Mutations in a minibinder against the nucleoid-associated protein CFH44_00149

The starting design is a 94-residue, three-helix minibinder modelled against CFH44_00149, a nucleoid-associated protein from Pseudomonadota. All structures and binding outcomes here are computational predictions, and none comes from an experiment.

Target sequence, possibly a single domain: MVGMGDMMGMMKKAKQMQKDMEKMQKDLEKVEMSSTIADMVTVTVSGKGDMKALKIEDSAMADKETLEDMILAAFNDAKDKANAHTEAEMKKITGGINIPGF

Starting binder: MSEELEEFLREIEEAIERLEKQQGDESDFYQLRLAIMIYAILVELVEDEERRRRLRRRLRRLWREFEEREEERRRRRRRRRATLERFLRRRRRR

The two are predicted to dock like this:
Amino acid sequence: MVGMGDMMGMMKKAKQMQKDMEKMQKDLEKVEMSSTIADMVTVTVSGKGDMKALKIEDSAMADKETLEDMILAAFNDAKDKANAHTEAEMKKITGGINIPGF
Amino acid sequence: MSEELEEFLREIEEAIERLEKQQGDESDFYQLRLAIMIYAILVELVEDEERRRRLRRRLRRLWREFEEREEERRRRRRRRRATLERFLRRRRRR
Repeated sequence: MVGMGDMMGMMKKAKQMQKDMEKMQKDLEKVEMSSTIADMVTVTVSGKGDMKALKIEDSAMADKETLEDMILAAFNDAKDKANAHTEAEMKKITGGINIPGF
Repeated sequence: MSEELEEFLREIEEAIERLEKQQGDESDFYQLRLAIMIYAILVELVEDEERRRRLRRRLRRLWREFEEREEERRRRRRRRRATLERFLRRRRRR
């Protein structure tokens, strides 16, 4: 069992983490990540992974199936970047610690 | 302290339950991770030893299940990355 002073400090830490989590979720809507495939397709997503923009160069229009593959690849790569960003922000909130007492 | 702790525990338990049902996007996944972390902190503040031990067991289950999902998401990302790299390599060989 932790002591009284430690308990109040831990409660404050938990409340601060809750506030930081809520703020981060709002801020993620404003973050943008982009991925370009083969210089032909660019997808931009928000920090939450929502697609914000899709740009297709004329050179990408030659083969429908290749274009579809490039769009999927660009979207998934942009989402991977957004996820990496979110993970980094999460580590700042937790101080890099996964679970107390484990 | 005790009344505030119990209210906070209830809030976090409800958030975890909701987030476990909603796991459709990556932001919900990271919210769940943080909620479990907050829960871990709060569990250590529980004064009753028997209740604290019970909650620790629940926490270990939640975390293990979360780690399994995290590993699955990592495997999926690696597969997508490998596909992309093969696609890009094919273009260079043209």

Binder helices 1 and 2 lie against the target's methionine-rich N-terminal helix, and helix 2 also meets the target's helix from Asn83 to Thr94. Binder helix 3 covers target Ile99 and Phe102 at one end and, farther along, forms salt bridges with target Asp77 and Asp80. Below, mutated residues are always the binder's and their partners the target's. Each mutant is built on and compared with the current lead, initially the starting design.

1. Leu45Val, Arg77Lys and Arg80Lys alter a leucine resting on Met7, Met10 and Met11 and two arginines at Asp80, Arg80 forming a salt bridge. The mutations probably impair binding, according to the prediction. Val45 reaches only Met7, Lys77 grazes Asp80 and Asn83, and the bridge disappears. Shorter reach may matter at either site.

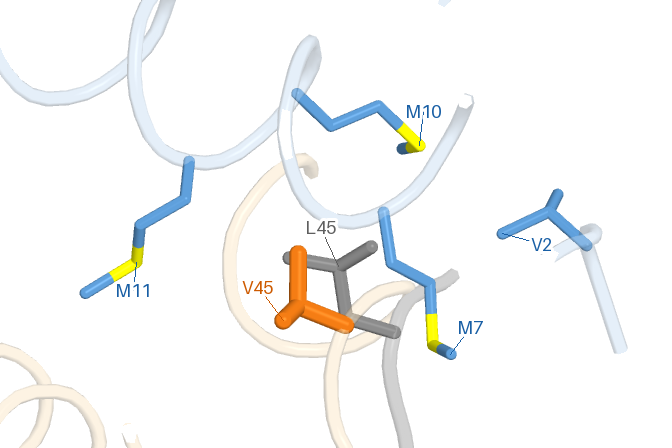
Leu45Val beside target Met7, Met10 and Met11, with the old side chain gray, the new one orange and target residues blue. Only one of the repeated predictions is pictured each time, with dashes for its possible hydrogen bonds; a bond that most other predictions lack is treated as absent in the text.

2. Tyr30Trp and Leu59Met replace a tyrosine lying along Asn83, Thr86, Glu87 and Met90 and a leucine against Phe102. These mutations within the binding region have a neutral predicted influence on binding. Trp30 keeps only Thr86, while Met59 still meets Phe102, suggesting that the tyrosine's broad footprint is dispensable.

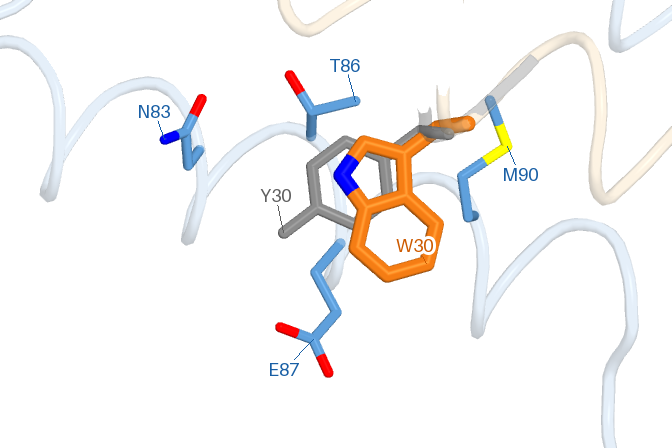
Tyr30Trp with target Asn83, Thr86, Glu87 and Met90.

3. Leu5Val, Glu11Ile and Glu44Lys change a leucine against Met11 and glutamates that brush Gln18 and, for Glu44, Val2 and Met10. With these mutations, the binder is expected to grip the target worse. Val5 largely withdraws from Met11, Ile11 stays marginal and Lys44 settles on Met10. Weaker nonpolar packing could outweigh a new salt bridge from binder Glu4 to target Lys15.

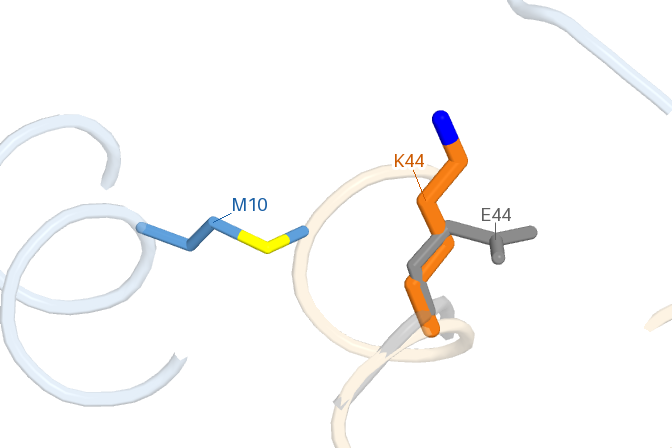
Glu44Lys beside target Met10.

4. Tyr30Leu and Arg33Gly pair the tyrosine spanning Asn83 to Met90 with an arginine lacking a stable partner. The mutations are predicted to make no difference to binding. Leu30 retains Thr86, Glu87 and Met90, and Gly33 makes no lasting contact. An aliphatic side chain apparently serves as well as a ring at position 30.

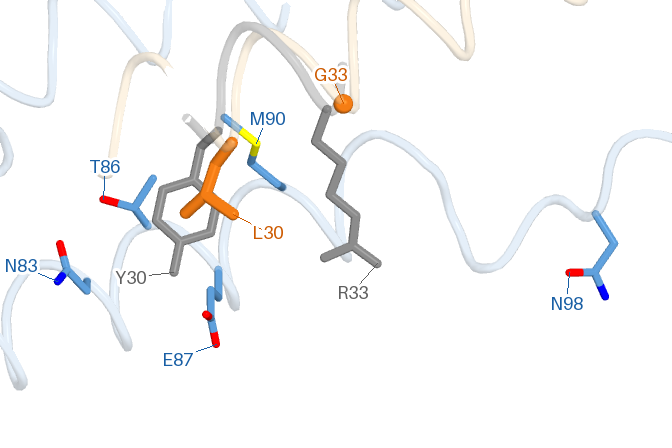
Tyr30Leu and Arg33Gly near target Asn83, Thr86, Glu87 and Met90.

5. Phe8Leu and Leu88Gln replace a helix 1 ring seated among Met11, Ala14, Lys15 and Gln18 and a helix 3 leucine that skims Ile37. The pair strongly disfavors binding in the model. Leu8 loses Ala14 and Gln18, while Gln88 remains peripheral. The smaller leucine plausibly underfills the ring's site, although Leu88Gln may contribute.

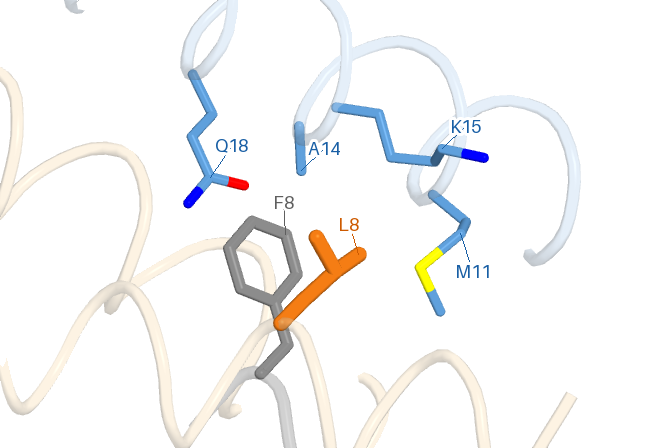
Phe8Leu among target Met11, Ala14, Lys15 and Gln18.

6. Arg33Glu and Glu44Leu alter the unpartnered arginine and the glutamate at the edge of Val2 and Met10. This mutant has a poorer predicted grip on the target. Glu33 now touches Met90 and Leu44 lies against Met10, so the contacts, which only increase, do not explain the decline.

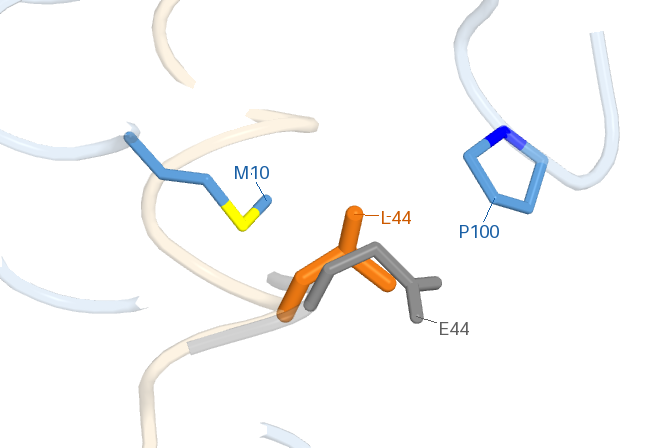
Glu44Leu near target Met10 and Pro100.

7. Leu34Tyr and Ile38Leu affect the middle of helix 2, where Leu34 contacts Met21, Met90 and Ile93, and Ile38 contacts Met17 and Gln18. The mutations are predicted to impair binding severely. Tyr34 trades Ile93 for Thr94, and Leu38 adds Ala14. Shape may be the problem: a hydroxyl-bearing ring could fit poorly between the target helices, and leucine branches differently from isoleucine.

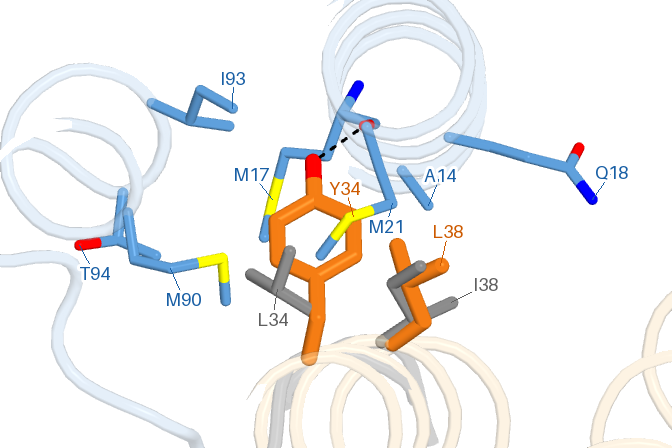
Leu34Tyr and Ile38Leu among target Met17, Gln18, Met21, Met90 and Ile93.

8. Leu5Val, Ile41Ala and Leu88Gln change residues that pack against Met11, pack against Met10 and skim Ile37, respectively. The combination greatly disfavors modelled binding. Val5 only grazes Met11, Ala41 still meets Met10, and Gln88 drifts free. Each removes nonpolar surface, a likely cost that cannot be assigned to any single mutation.

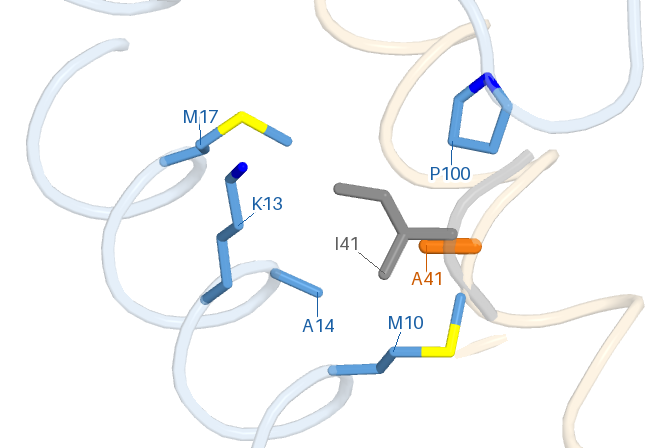
Ile41Ala near target Met10, Ala14 and Met17.

9. Ala35Tyr, Met37Ile and Arg93Leu replace an alanine just within reach of Met21, a methionine against Thr94 and Ile99, and an arginine with no regular partner. With these mutations, the binder is predicted to grip the target better. Tyr35 packs against Met21, Ile37 keeps the methionine's partners, and Leu93 finds Ala38 and Met70. Binder Arg91 also bridges to target Asp69, and binder Arg94 makes a backbone hydrogen bond with target Ala38. Added hydrophobic coverage is a plausible cause, and all three mutations pass into the current lead.

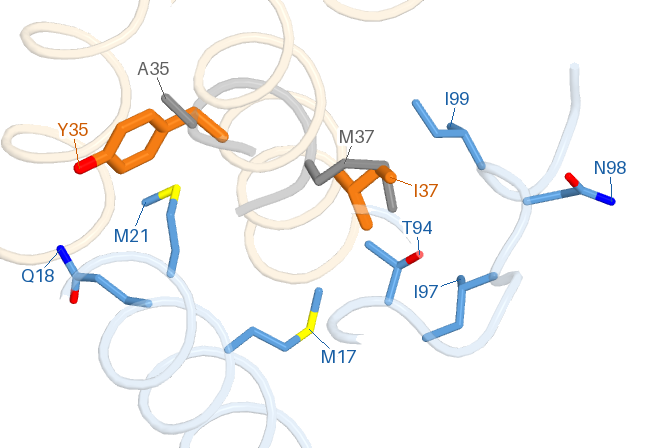
Met37Ile and Ala35Tyr with target Met21, Thr94 and Ile99.

10. Phe8Trp and Leu42Val alter the ring lying between Met11 and Gln18 and a leucine lightly touching Met11 and Ala14. The prediction is that they impair binding. Trp8 keeps Met11, Ala14 and Lys15 and hydrogen-bonds to Gln18, but Val42 only brushes Ala14, and binder Met1 and Leu5 lose target Met8 and Met11. The larger ring may unsettle helix 1.

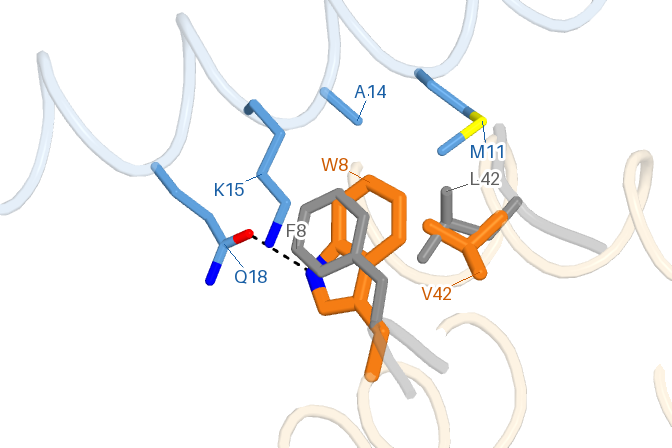
Phe8Trp and Leu42Val with target Met11, Ala14, Lys15 and Gln18.

11. Ile37Leu, Ile38Trp and Arg80Glu change the isoleucine on Thr94 and Ile99, the isoleucine on Met17 and Gln18, and an arginine that touches Asn76 and bridges to Asp80. Together they strongly disfavor predicted binding. Leu37 keeps its partners, Trp38 exchanges Met17 for Ala14, Glu80 disengages, and binder helix 1 loosens. Both crowding by tryptophan and repulsion from target Asp80 are credible causes.

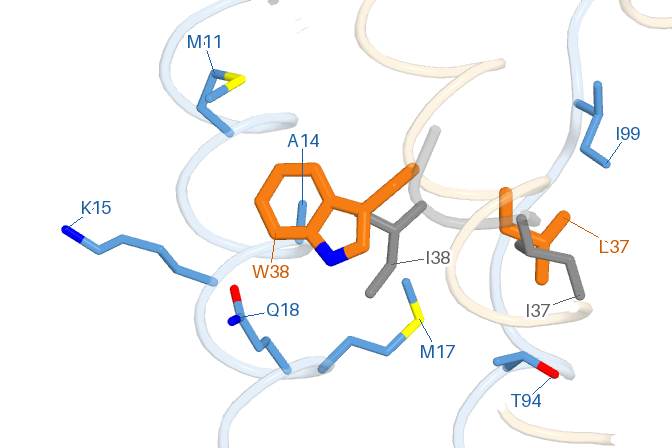
Ile38Trp and Ile37Leu near target Ala14, Met17, Gln18, Thr94 and Ile99.

12. Tyr35Lys and Arg60Phe replace residues resting on Met21 and Phe102, respectively. The mutant is expected to grip the target far worse. Phe60 still meets Phe102, but Lys35 has no consistent partner, and binder Leu5 and Phe8 slip off target Met11. Losing the ring over Met21 may be responsible, though Arg60Phe cannot be excluded.

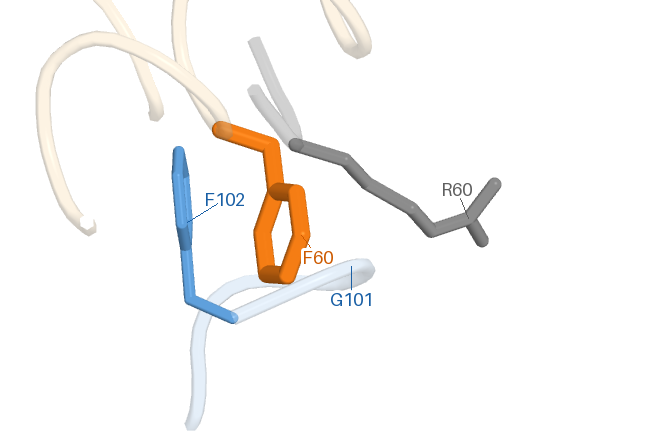
Arg60Phe near target Gly101 and Phe102, with the old binder superimposed on the new pose.

13. Glu26Phe and Ser27Val alter the start of helix 2, where the glutamate contacts Asn83 and the serine grazes Gln25, Leu28, Lys48 and Thr86. The mutations are predicted to improve binding. Phe26 lodges between the Gly47–Lys48–Gly49 loop and Ala82, Asn83 and Thr86, while Val27 meets Leu28 and Lys48. Glycines leave the backbone exposed to a flat ring, so the pair likely fills a hollow that the polar residues left open. Both join the current lead.

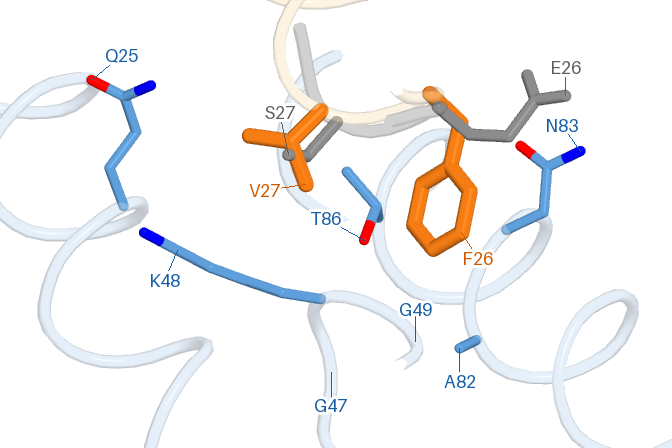
Glu26Phe and Ser27Val with target Gly47, Lys48, Gly49, Ala82, Asn83 and Thr86.

14. Gln31Phe and Leu88Arg replace a glutamine that touches Met21 and hydrogen-bonds to Gln25, and the leucine skimming Ile37. These mutations disfavor binding in the model. Phe31 contacts Met21, Gln25 and Met90 but cannot make that hydrogen bond, and Arg88 stays marginal. Binder Phe26 and Val27 lose target Thr86 and Leu28, suggesting that the new ring disturbs its neighbors.

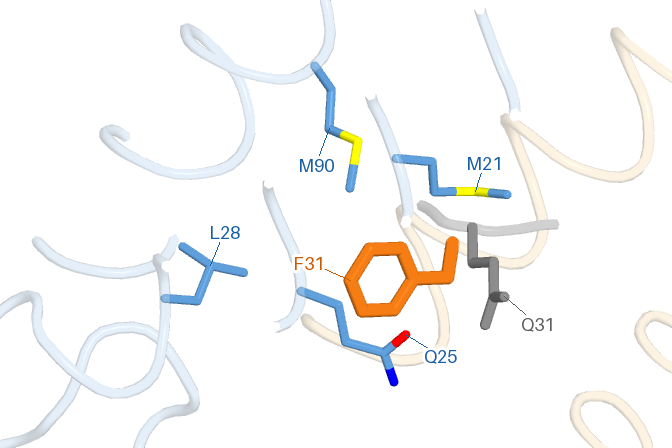
Gln31Phe among target Met21, Gln25, Leu28 and Met90.

15. Arg77Glu, Arg81Tyr and Arg91Met remove arginines that lie against Asp80 and Asn83, bridge to Asp77, and brush Thr66, respectively. With these mutations, the computed grip is weaker. All three replacements make only glancing contacts, and the Asp77 bridge is gone. This acidic face seems to prefer positive charge opposite it.

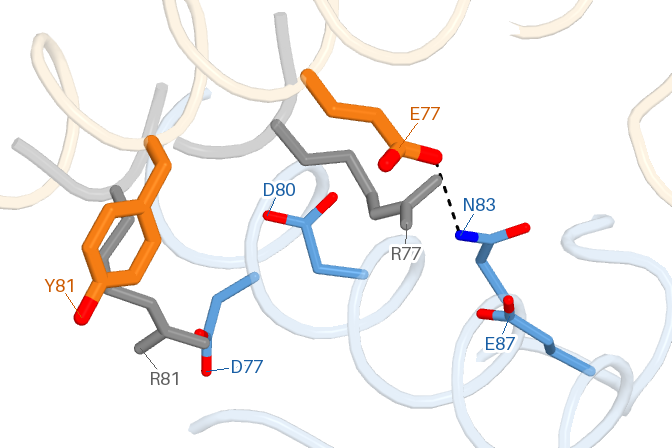
Arg77Glu and Arg81Tyr facing target Asp77, Asp80 and Asn83.

16. Tyr30Leu and Arg73Met change an unpartnered arginine at position 73 and the tyrosine, which now hydrogen-bonds to Asn83 while covering Thr86, Glu87 and Met90. The mutations probably make no difference to modelled binding. Leu30 keeps the packing without the hydrogen bond, and Met73 stays free. Binder Phe26 shifts from target Lys48, Gly49 and Ala82 toward Glu87, so this corner appears to accept alternative arrangements.

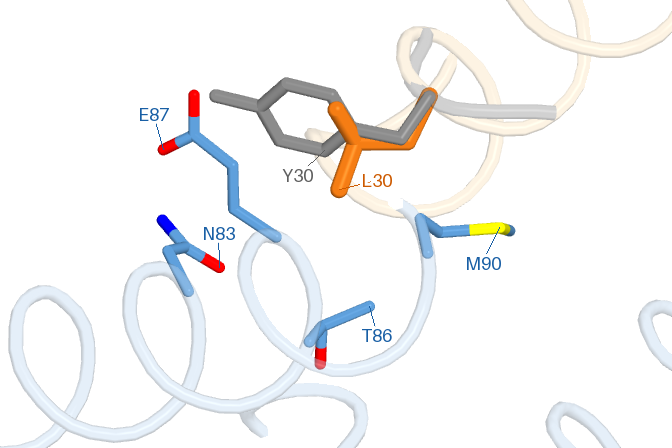
Tyr30Leu with target Asn83, Thr86, Glu87 and Met90.

17. Tyr30Leu, Arg33Glu and Arg73Ile alter the same two residues plus an arginine now pressed against the like-charged Lys91. Their predicted influence on binding is neutral. Leu30 and binder Phe26 behave as in mutant 16, and neither Glu33 nor Ile73 holds a partner. Relieving the repulsion brings no evident gain, perhaps because no salt bridge replaces it.

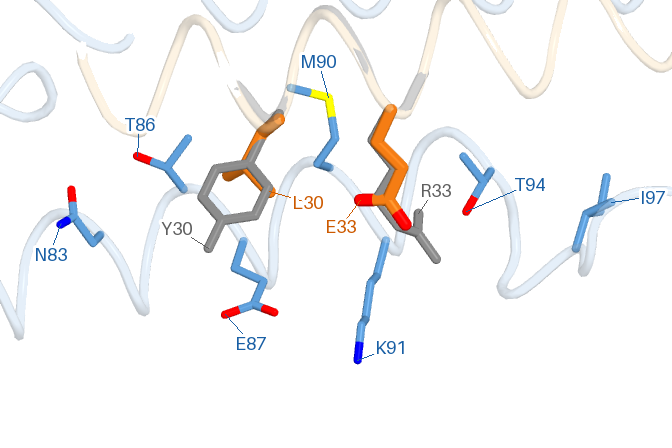
Tyr30Leu and Arg33Glu near target Thr86, Glu87, Met90 and Lys91.

18. Val43Ala and Leu88Arg replace a valine with no persistent contact and the leucine beside Ile37. This mutant is predicted to grip the target about the same. Ala43 remains unengaged, and Arg88 grazes Thr36 and Ile37. Both positions seem peripheral, which points to Gln31Phe as the likelier liability in mutant 14.

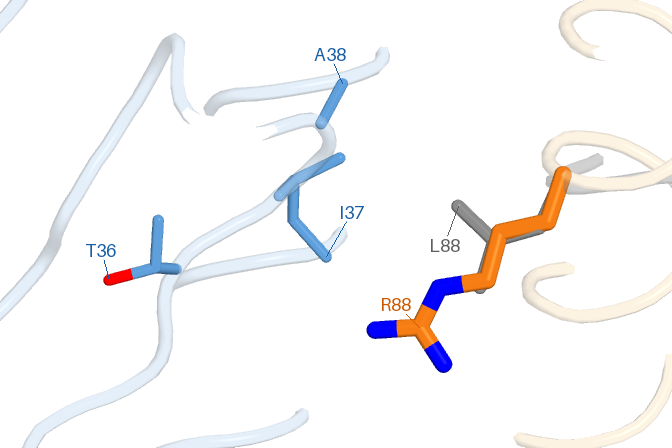
Leu88Arg beside target Thr36, Ile37 and Ala38.

19. Phe8Ala, Leu34Gly and Arg77Met replace the ring spanning Met11 to Gln18, the leucine on Met21 and Ile93, and the arginine on Asp80 and Asn83. The mutations are expected to impair binding. Ala8 and Gly34 hardly reach the target, and Met77 keeps only Asp80. Vacated hydrophobic sites are a likely cause, and glycine may also weaken helix 2.

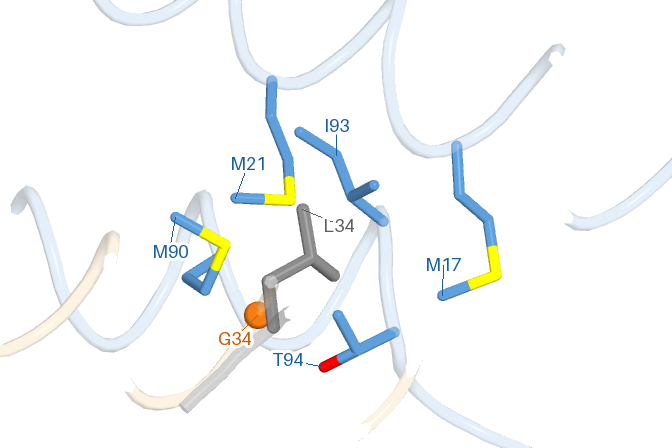
Leu34Gly near target Met21, Met90, Ile93 and Thr94.

The best design overall is mutant 13, which carries Glu26Phe, Ser27Val, Ala35Tyr, Met37Ile and Arg93Leu. It is predicted to bind better than the starting design, and its interface is modelled with confidence.

Final binder: MSEELEEFLREIEEAIERLEKQQGDFVDFYQLRLYIIIYAILVELVEDEERRRRLRRRLRRLWREFEEREEERRRRRRRRRATLERFLRRRRLR

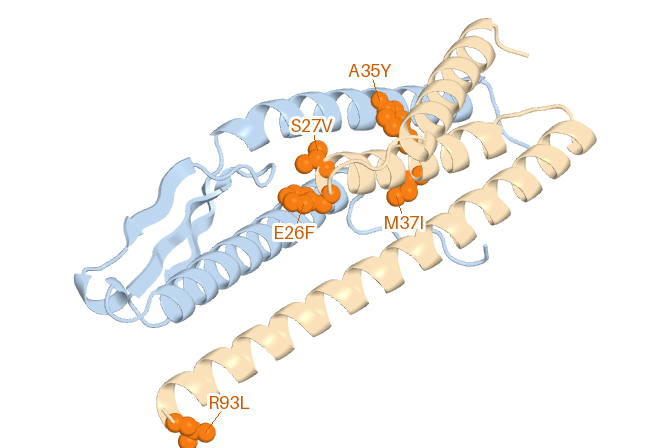
The final complex, with the target pale blue, the binder pale orange and side chains that differ from the start as orange spheres.

The predictions favor a closely fitted hydrophobic face bordered by arginines, although every mutant combines changes, so individual preferences are inferred. Against the target's N-terminal helix, they favor binder Phe8, Tyr35, leucines at 5 and 45 and isoleucines at 38 and 41. Binder Leu34 spans target Met21 and Ile93, while binder Ile37 and Trp63 cover target Ile99. The region around the target's Gly47–Gly49 loop suits a ring at binder position 26 with valine at 27, beside a hydrogen-bonding glutamine at 31. Target Asp77 and Asp80 are best faced by binder arginines at 77, 80 and 81. Binder position 30 accepts tyrosine, leucine or tryptophan, and 43 and 73 appear tolerant. The predictions argue against shrinking the hydrophobic anchors, introducing large rings at 31, 34 or 38, swapping the ring at 8 or 35, and placing acidic residues opposite the target's aspartates.